Target, an acyl carrier protein from Nocardia: MRTLVLAQQGALVVDWLTARVADHLDRSARDIDPTLPLAELGLDSVSAVNICGEIEDEWDLDLDPTIVFEYPTILDLAVYITDQVADRLGLAA

Starting binder, a nanobody (VHH): EVQLVESGGGLVQPGGSLTLSCAASGSTFNIKLIAWYRQAPGKKRELVAGIKSSGRTFYMDSVKGRFTISRDNAKNSVYLQMNSLRAEDTAVYYCAARLRRSSPSSRVQFYWGQGTLVTVSS

This is the structural model for those sequences.
């Protein structure tokens, strides 16, 4: 049960992040490869910190904005965000 | 409306120090974060360091251990103490403030200062 809940949340976060990155790059979400580093997708550090702020507002988190450089792909960020949401909600294993 | 004024830039030799300040005015109640960015000639503007309304500070690896952020709430000011300066720190430094979104559909927006030039040259 806990693993399935976290996997479902992670998939939602990936979709959300992909859409936000696509919007900041003025591209279609379907053209965004979530396995590539954000810098390789063309995202600059201002947009990355803006996305971090959007993550905080969307999931009511308090994040270190430098995490977008420590978890540099959409997939890496989604795992990190999913773990942070689980911790805030008391679902962490 | 938020207005930001940077000061403290100048010319310094490698290994030297400078203190930048960022004075905020206007509707400062909703500021969630004040950050320093820098832009070297021909480069994109990049994050340097910042402080959140909670008091949490953060630093990019390139400046960690050399730069320190502090805040004076009475003056609505944030300071960037820059030590052990290197030639690669040469840039125009901007402070920026991110405010709380007014609604879920609003975009997160930054307010920017005019910038202050830091030149590190031997």
């Amino acid at each position: 049960m806990r693993t399935l809940v976290l996997a479902q949340q992670g998939a939602l976060v990936v979709d959300w992040l992909t859409a936000r990155v696509a919007d900041h790059l003025d591209r279609s979400a379907r053209d965004i490869d979530p396995t590539l580093p954000l810098a390789e997708l063309g995202l600059d550090s201002v947009s990355a910190v803006n996305i971090c702020g959007e993550i905080e507002d969307e999931w009511d988190l308090d994040l270190d904005p430098t995490i977008v450089f420590e978890y540099p792909t959409i997939l890496d960020l989604a795992v990190y965000i999913t773990d942070q949401v689980a911790d805030r909600l008391g679902l962490a294993a | 409306e938020v207005q930001l004024v940077e000061s403290g830039g100048g010319l310094v030799q490698p290994g030297g120090s400078l203190t930048l300040s960022c004075a905020a005015s206007g509707s400062t109640f909703n500021i969630k974060l004040i950050a320093w960015y820098r832009q070297a000639p021909g480069k994109k503007r990049e994050l340097v360091a910042g402080i959140k309304s909670s008091g949490r500070t953060f630093y990019m690896d390139s400046v960690k251990g050399r730069f320190t952020i502090s805040r004076d709430n009475a003056k609505n000011s944030v300071y960037l103490q820059m030590n052990s300066l290197r030639a690669e720190d040469t840039a125009v430094y901007y402070c920026a403030a991110r405010l709380r979104r007014s609604s879920p559909s609003s975009r997160v927006q930054f307010y920017w200062g005019q910038g202050t030039l830091v030149t590190v040259s031997s």

The site on the target was mostly helical and rich in acids, including Asp23, Glu54, Glu56, Asp57, Glu58 and, on a loop, Asp62. It also offered a polar Asn50 and a largely nonpolar surface formed by Val46, Val49, Pro65, Thr66 and Phe69. The starting nanobody covered much of that surface with its framework and met several of the acids with basic side chains from CDR2 and CDR3.

Residues are numbered sequentially along each chain, without an antibody numbering scheme. Every structure and binding effect here was computed, not measured. Each candidate was an edit of the current lead, meaning the best design up to that point.

The first candidate, F110L, changed a CDR3 phenylalanine that rested against the target's Asn50. It outperformed the starting design in silico and became the current lead. Leu110 only grazed the target's Val46 and Asn50, so added contact did not explain the gain. A rigid aromatic ring may have been an awkward fit beside the polar asparagine.

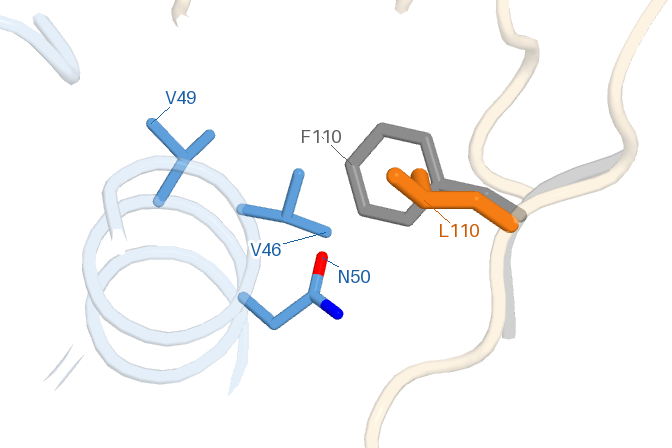
F110L near Val46, Val49 and Asn50, with the old side chain in gray, the new one in orange and target residues in blue. Here and below, any dashes link polar atoms that lie close in one sampled model; the description keeps to bonds found in a majority of the models.

L110Q then replaced that loosely engaged leucine with a polar side chain of similar size. Computed binding went up, and the edit was carried forward. Gln110 formed a hydrogen bond with the target's Asn50. Amide groups can both donate and accept hydrogen bonds, which probably made glutamine a better partner for asparagine than a hydrocarbon was.

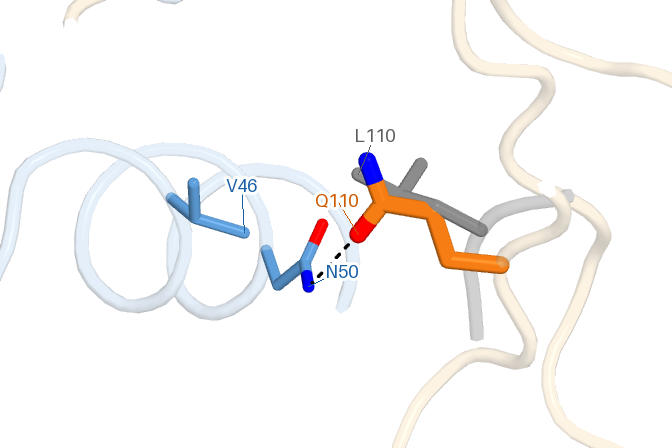
L110Q beside the target's Val46 and Asn50.

V108I enlarged a CDR3 valine that lay against the target's Asn50 and Glu54 and made a backbone hydrogen bond to Glu54. Predicted binding was about the same, so valine stayed. Isoleucine touched both residues and reached the target's Gly53, but the binder's Arg98 lost its contact with Gly53, and its Arg101 lost polar links to the target's Asp57 and Glu58. Gains and losses may have cancelled.

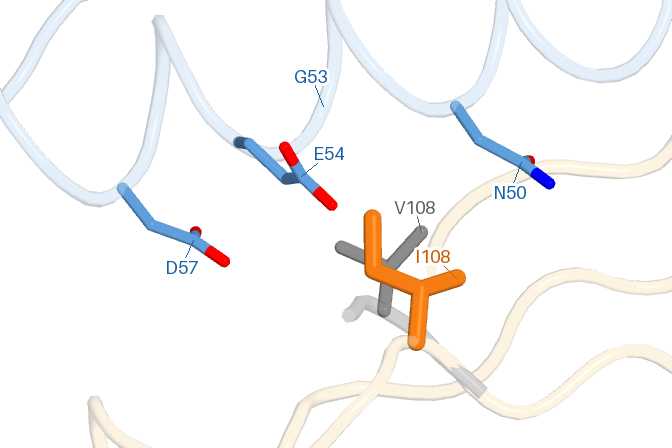
V108I with the target's Asn50, Gly53, Glu54 and Asp57.

With Q110H, histidine took the place of the glutamine hydrogen-bonded to the target's Asn50. This candidate underperformed the current lead in silico and was dropped. Histidine also hydrogen-bonded to Asn50 and pressed against it, so the presence of that bond was not the whole story. As with phenylalanine, a ring may have suited the space less well than a flexible chain.

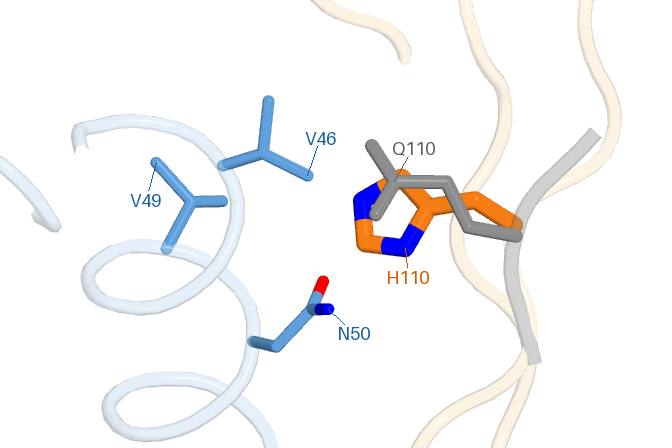
Q110H next to the target's Val46, Val49 and Asn50.

In CDR2, R56S shortened an arginine that donated a hydrogen bond to the backbone of the target's Asp62. Computed binding hardly moved, and the current lead stood. Ser56 had no consistent contact with the target, and the binder's Arg101 came away from the target's Glu54. The lost hydrogen bond apparently contributed little, perhaps because water could replace it.

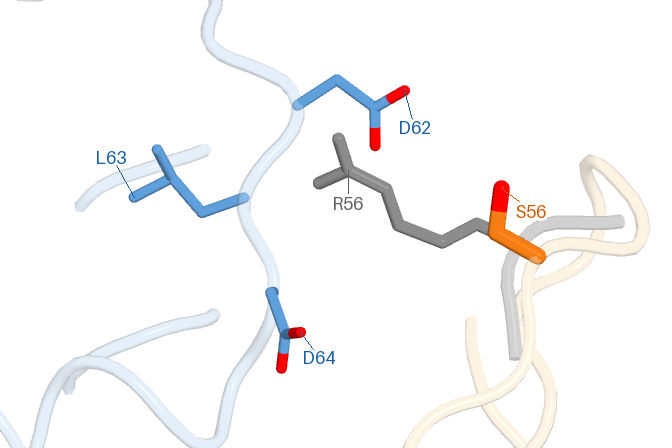
R56S by the target loop of Asp62, Leu63 and Asp64.

K52F put phenylalanine in place of a CDR2 lysine that formed salt bridges with the target's Glu56 and Asp62 and a hydrogen bond to the backbone of Leu63. Predicted binding was far weaker, and the edit was discarded. The modelled complex was too uncertain for its contacts to be read. A plausible cause was the loss of a positive charge between two acids.

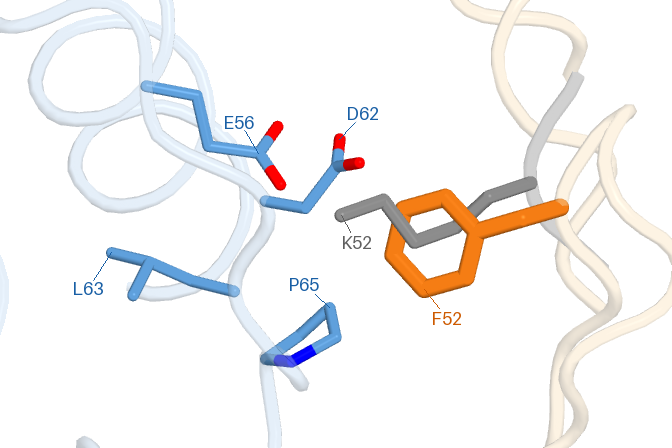
K52F with the target's Glu56, Asp62, Leu63 and Pro65.

K52Y offered the same acids and backbone a tyrosine, whose hydroxyl can form hydrogen bonds. Computed binding fell sharply, so lysine remained. Tyr52 leaned on the target's Pro65 and reproduced none of the lysine's polar links, while the binder's Arg56 shifted its hydrogen bond from the target's Asp62 backbone to that of Leu63. A neutral hydroxyl on a bulky ring seemed a poor substitute for the charged amine.

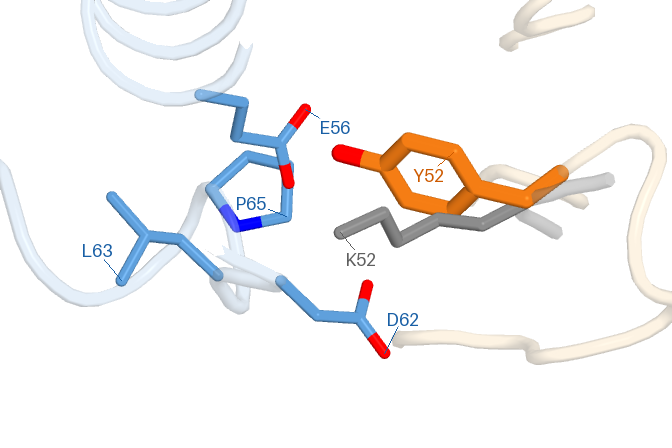
K52Y alongside the target's Glu56, Asp62, Leu63 and Pro65.

F58V trimmed a CDR2 phenylalanine that lay across the target's Pro65 and Thr66. The candidate roughly matched the current lead in silico and was not adopted. Valine kept the Pro65 contact and touched the target's Asp64 in place of Thr66, suggesting that a smaller nonpolar group could cover this patch about as well.

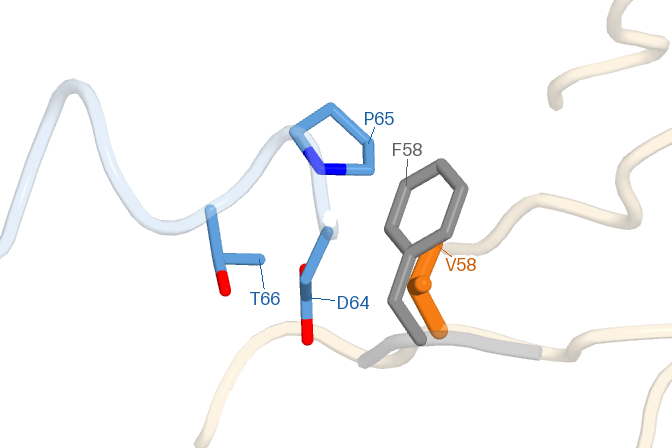
F58V near the target's Asp64, Pro65 and Thr66.

S105G removed the side chain of a CDR3 serine that only brushed the target's Arg20. The edit was predicted to strengthen binding, and it joined Gln110 in the current lead. Gly105 made a backbone hydrogen bond to Arg20, and the binder's Arg100 settled against the target's Asp57, although its Arg101 lost contact with the target's Glu54. Glycine allows backbone angles that other residues disfavor, which may have let the loop sit more comfortably.

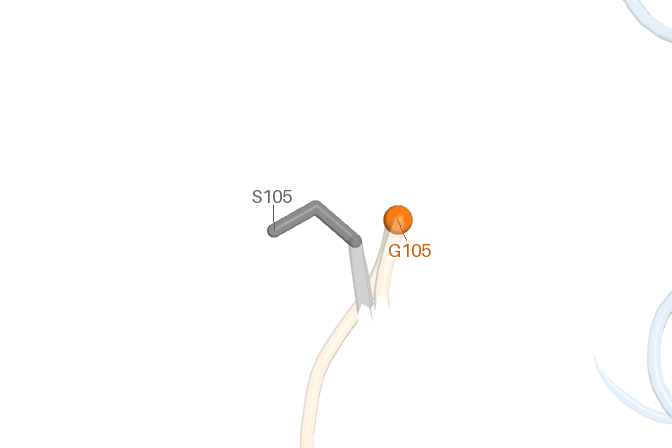
S105G, with no target residue near enough to be drawn.

R100L exchanged that CDR3 arginine, which both touched and formed a salt bridge with the target's Asp57, for leucine. Computed binding went down, and arginine was kept. Leu100 made only glancing contact with Asp57. The binder's Arg101 took up a salt bridge to that acid but no longer lay against the target's Glu58, so one arginine apparently could not do the work of both.

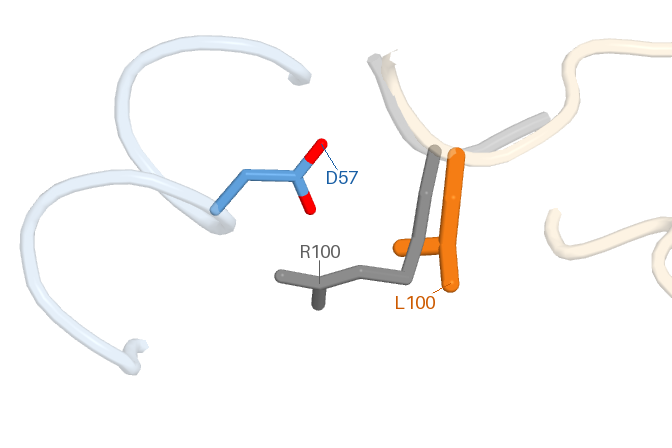
R100L and the target's Asp57.

F58Y added a hydroxyl to the CDR2 ring covering the target's Pro65 and Thr66. Predicted binding was essentially unchanged, leaving phenylalanine in place. Tyr58 contacted the target's Asp64 and Pro65, as valine had, and the binder's Arg56 lost its hydrogen bond to the target's Asp62 backbone. All three side chains reached Pro65, which may be all this position needed.

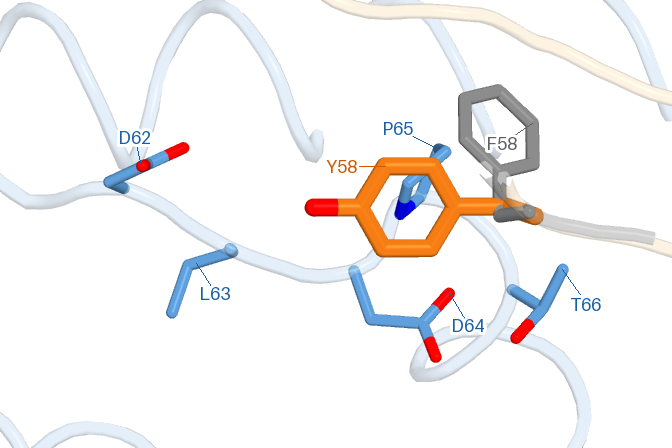
F58Y with the target stretch from Asp62 to Thr66.

Next door, Y59F took the hydroxyl off a CDR2 tyrosine that had only marginal contact with the target's Thr66. It made no appreciable difference in silico and was not carried forward. Phe59 was just as peripheral, so the hydroxyl probably had little role at the interface.

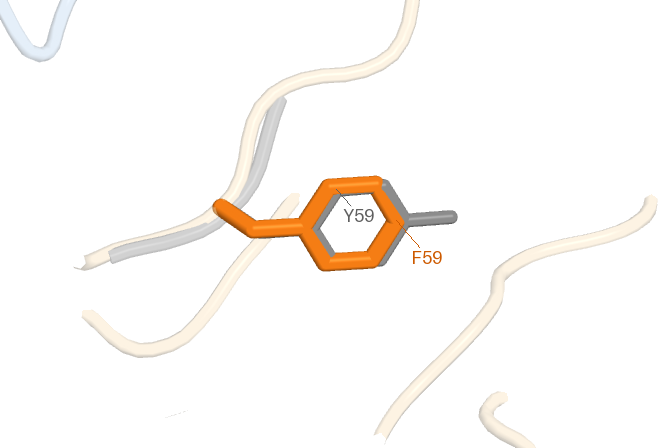
Y59F, shown without target residues because none lay close enough.

K52F was then tried on the lead that now carried Gly105, again removing the lysine held by the target's Glu56, Asp62 and Leu63 backbone. It underperformed in silico by a wide margin and was rejected. This time the model could be interpreted: Phe52 touched only the target's Pro65, and the binder's Arg100 and Arg101 lost contacts at the target's Asp57 and Glu58. That supported the idea that an aromatic ring could not replace the lysine's charge pairing.

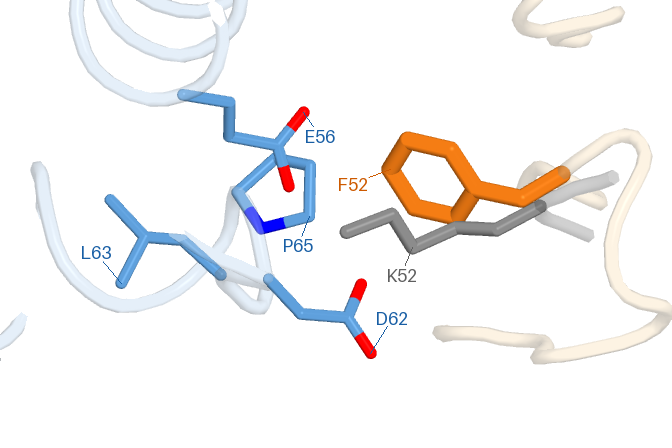
K52F in the Gly105 design, with the target's Glu56, Asp62, Leu63 and Pro65.

R101Q neutralized a CDR3 arginine that lay along the target's Asp57 and Glu58, with a backbone hydrogen bond to the former and a salt bridge to the latter. The edit was predicted to weaken binding and was set aside. Glutamine kept the backbone bond and touched the target's Glu54 and Asp57, but the salt bridge was gone, and the binder's Arg100 no longer rested on Asp57. The missing charge was the likeliest cause.

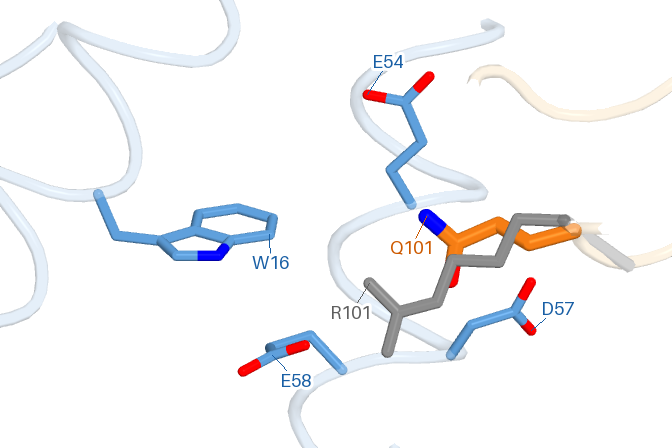
R101Q among the target's Trp16, Glu54, Asp57 and Glu58.

R98Y altered a CDR3 arginine that hydrogen-bonded to the target's Val49 backbone, lay over Gly53 and formed a salt bridge with Glu56. Predicted binding was weaker, so the current lead held. Tyrosine instead bonded to the target's Val46 backbone and touched Val49 and Asn50. Other contacts rearranged, with the binder's Lys32 and Arg101 gaining salt bridges to the target's Asp57, but these seemingly did not repay the loss at Glu56.

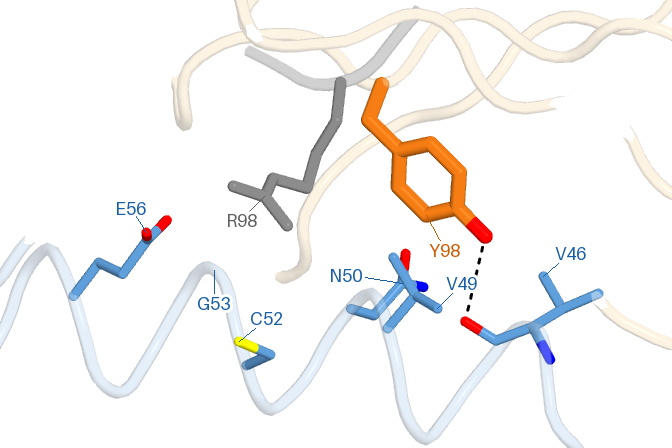
R98Y with target residues including Val46, Val49, Asn50, Gly53 and Glu56.

Q110F restored the starting phenylalanine where glutamine was hydrogen-bonded to the target's Asn50. Computed binding dropped steeply, and glutamine stayed. The ring sat against Asn50 without a hydrogen bond, and the binder's Arg98, Arg100 and Arg101 all gave up contacts, although Arg101 gained a salt bridge to the target's Asp57. The ring may have both removed a polar pairing and disturbed the rest of CDR3.

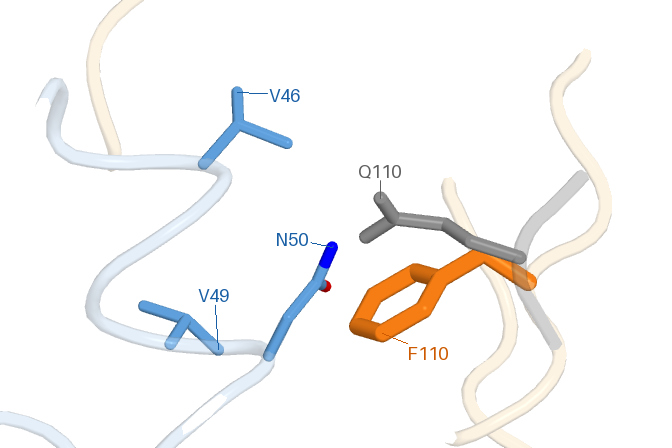
Q110F beside the target's Val46, Val49 and Asn50.

S106D placed a negative charge at a CDR3 serine that skimmed the target's Arg20 and Glu54. The candidate came out about level in silico, and serine was retained. Asp106 stayed at the fringe of both residues, probably too loosely engaged for attraction to the arginine or repulsion from the glutamate to matter much.

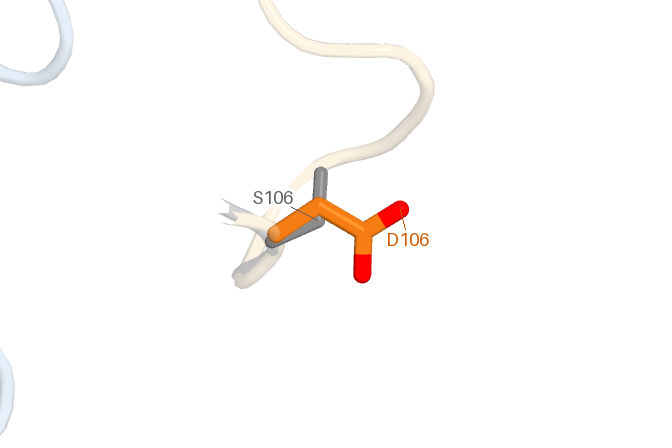
S106D, with no target residue within drawing distance.

R107I replaced a CDR3 arginine that formed salt bridges with the target's Asp23 and Asp26, hydrogen-bonded to the Asp23 backbone and touched His24, while sitting near the like charge of the target's Arg20. Computed binding went down, and the edit was not kept. Isoleucine found no lasting contact, and the binder's Arg98 switched its salt bridge from the target's Glu56 to Asp57. Any relief from repulsion was apparently outweighed by the lost interactions.

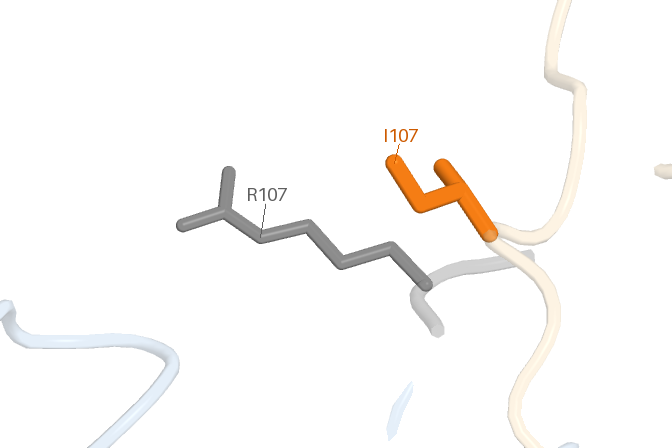
R107I, with the old binder overlaid on the new pose and no target residue close enough to draw.

R107H tried histidine in place of the same arginine, facing the target's Asp23, His24 and Asp26. It underperformed the current lead in silico and was dropped. His107 hydrogen-bonded to Asp23 and touched both Asp23 and His24, but formed neither salt bridge. Shorter and mostly uncharged at neutral pH, histidine probably lacked the reach and charge to engage both acids.

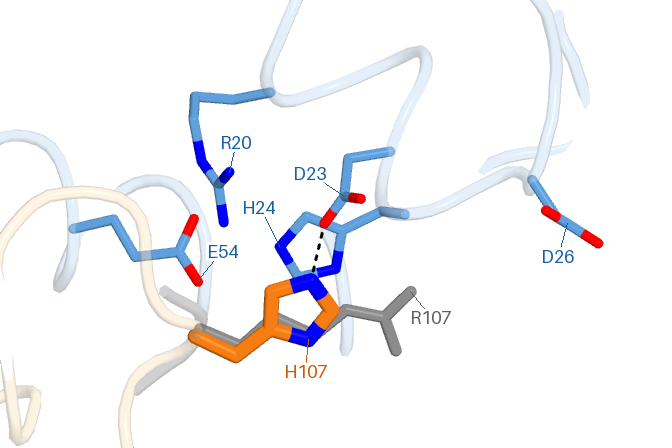
R107H with the target's Arg20, Asp23, His24, Asp26 and Glu54.

The best design overall was the starting nanobody with F110Q + S105G. Its predicted binding was far stronger than that of the start, and its interface was modelled with confidence.

Final sequence: EVQLVESGGGLVQPGGSLTLSCAASGSTFNIKLIAWYRQAPGKKRELVAGIKSSGRTFYMDSVKGRFTISRDNAKNSVYLQMNSLRAEDTAVYYCAARLRRSSPGSRVQQYWGQGTLVTVSS

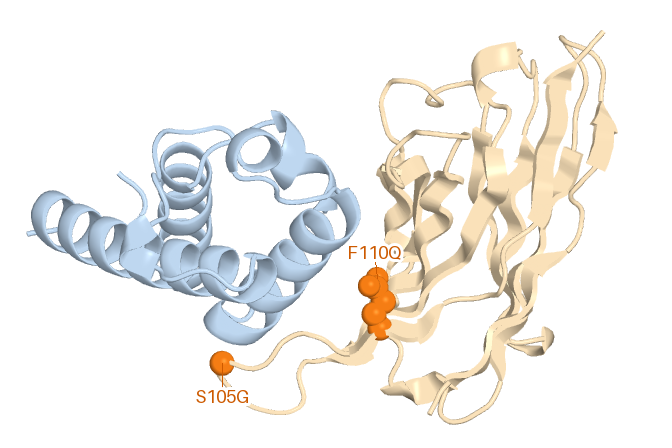
The whole final complex, with the target in pale blue, the binder in pale orange and the side chains that differ from the start as orange spheres.

Against this target, the predictions favor a binder that meets the acids with long, positively charged side chains. The clearest case was the binder's Lys52, set between the target's Glu56 and Asp62. In CDR3, Arg98, Arg100 and Arg101 paired with the target's Glu56, Asp57 and Glu58 respectively, and Arg107 with its Asp23 and Asp26. Every replacement tried at these positions weakened predicted binding, whereas the binder's Arg56, which formed no salt bridge, could be exchanged for serine.

The predictions also favor a flexible amide at binder position 110, opposite the target's Asn50, and glycine at 105, where the backbone reached the target's Arg20. Binder positions 58, 59, 106 and 108 tolerated the edits tried without benefit. The framework's Tyr37, Arg45, Leu47, Met60 and Trp112 covered the target's nonpolar surface, but their importance went untested. The changes to avoid, on this computed evidence, are aromatic rings at binder positions 52 and 110 and the removal of a positive charge that already pairs with a target acid.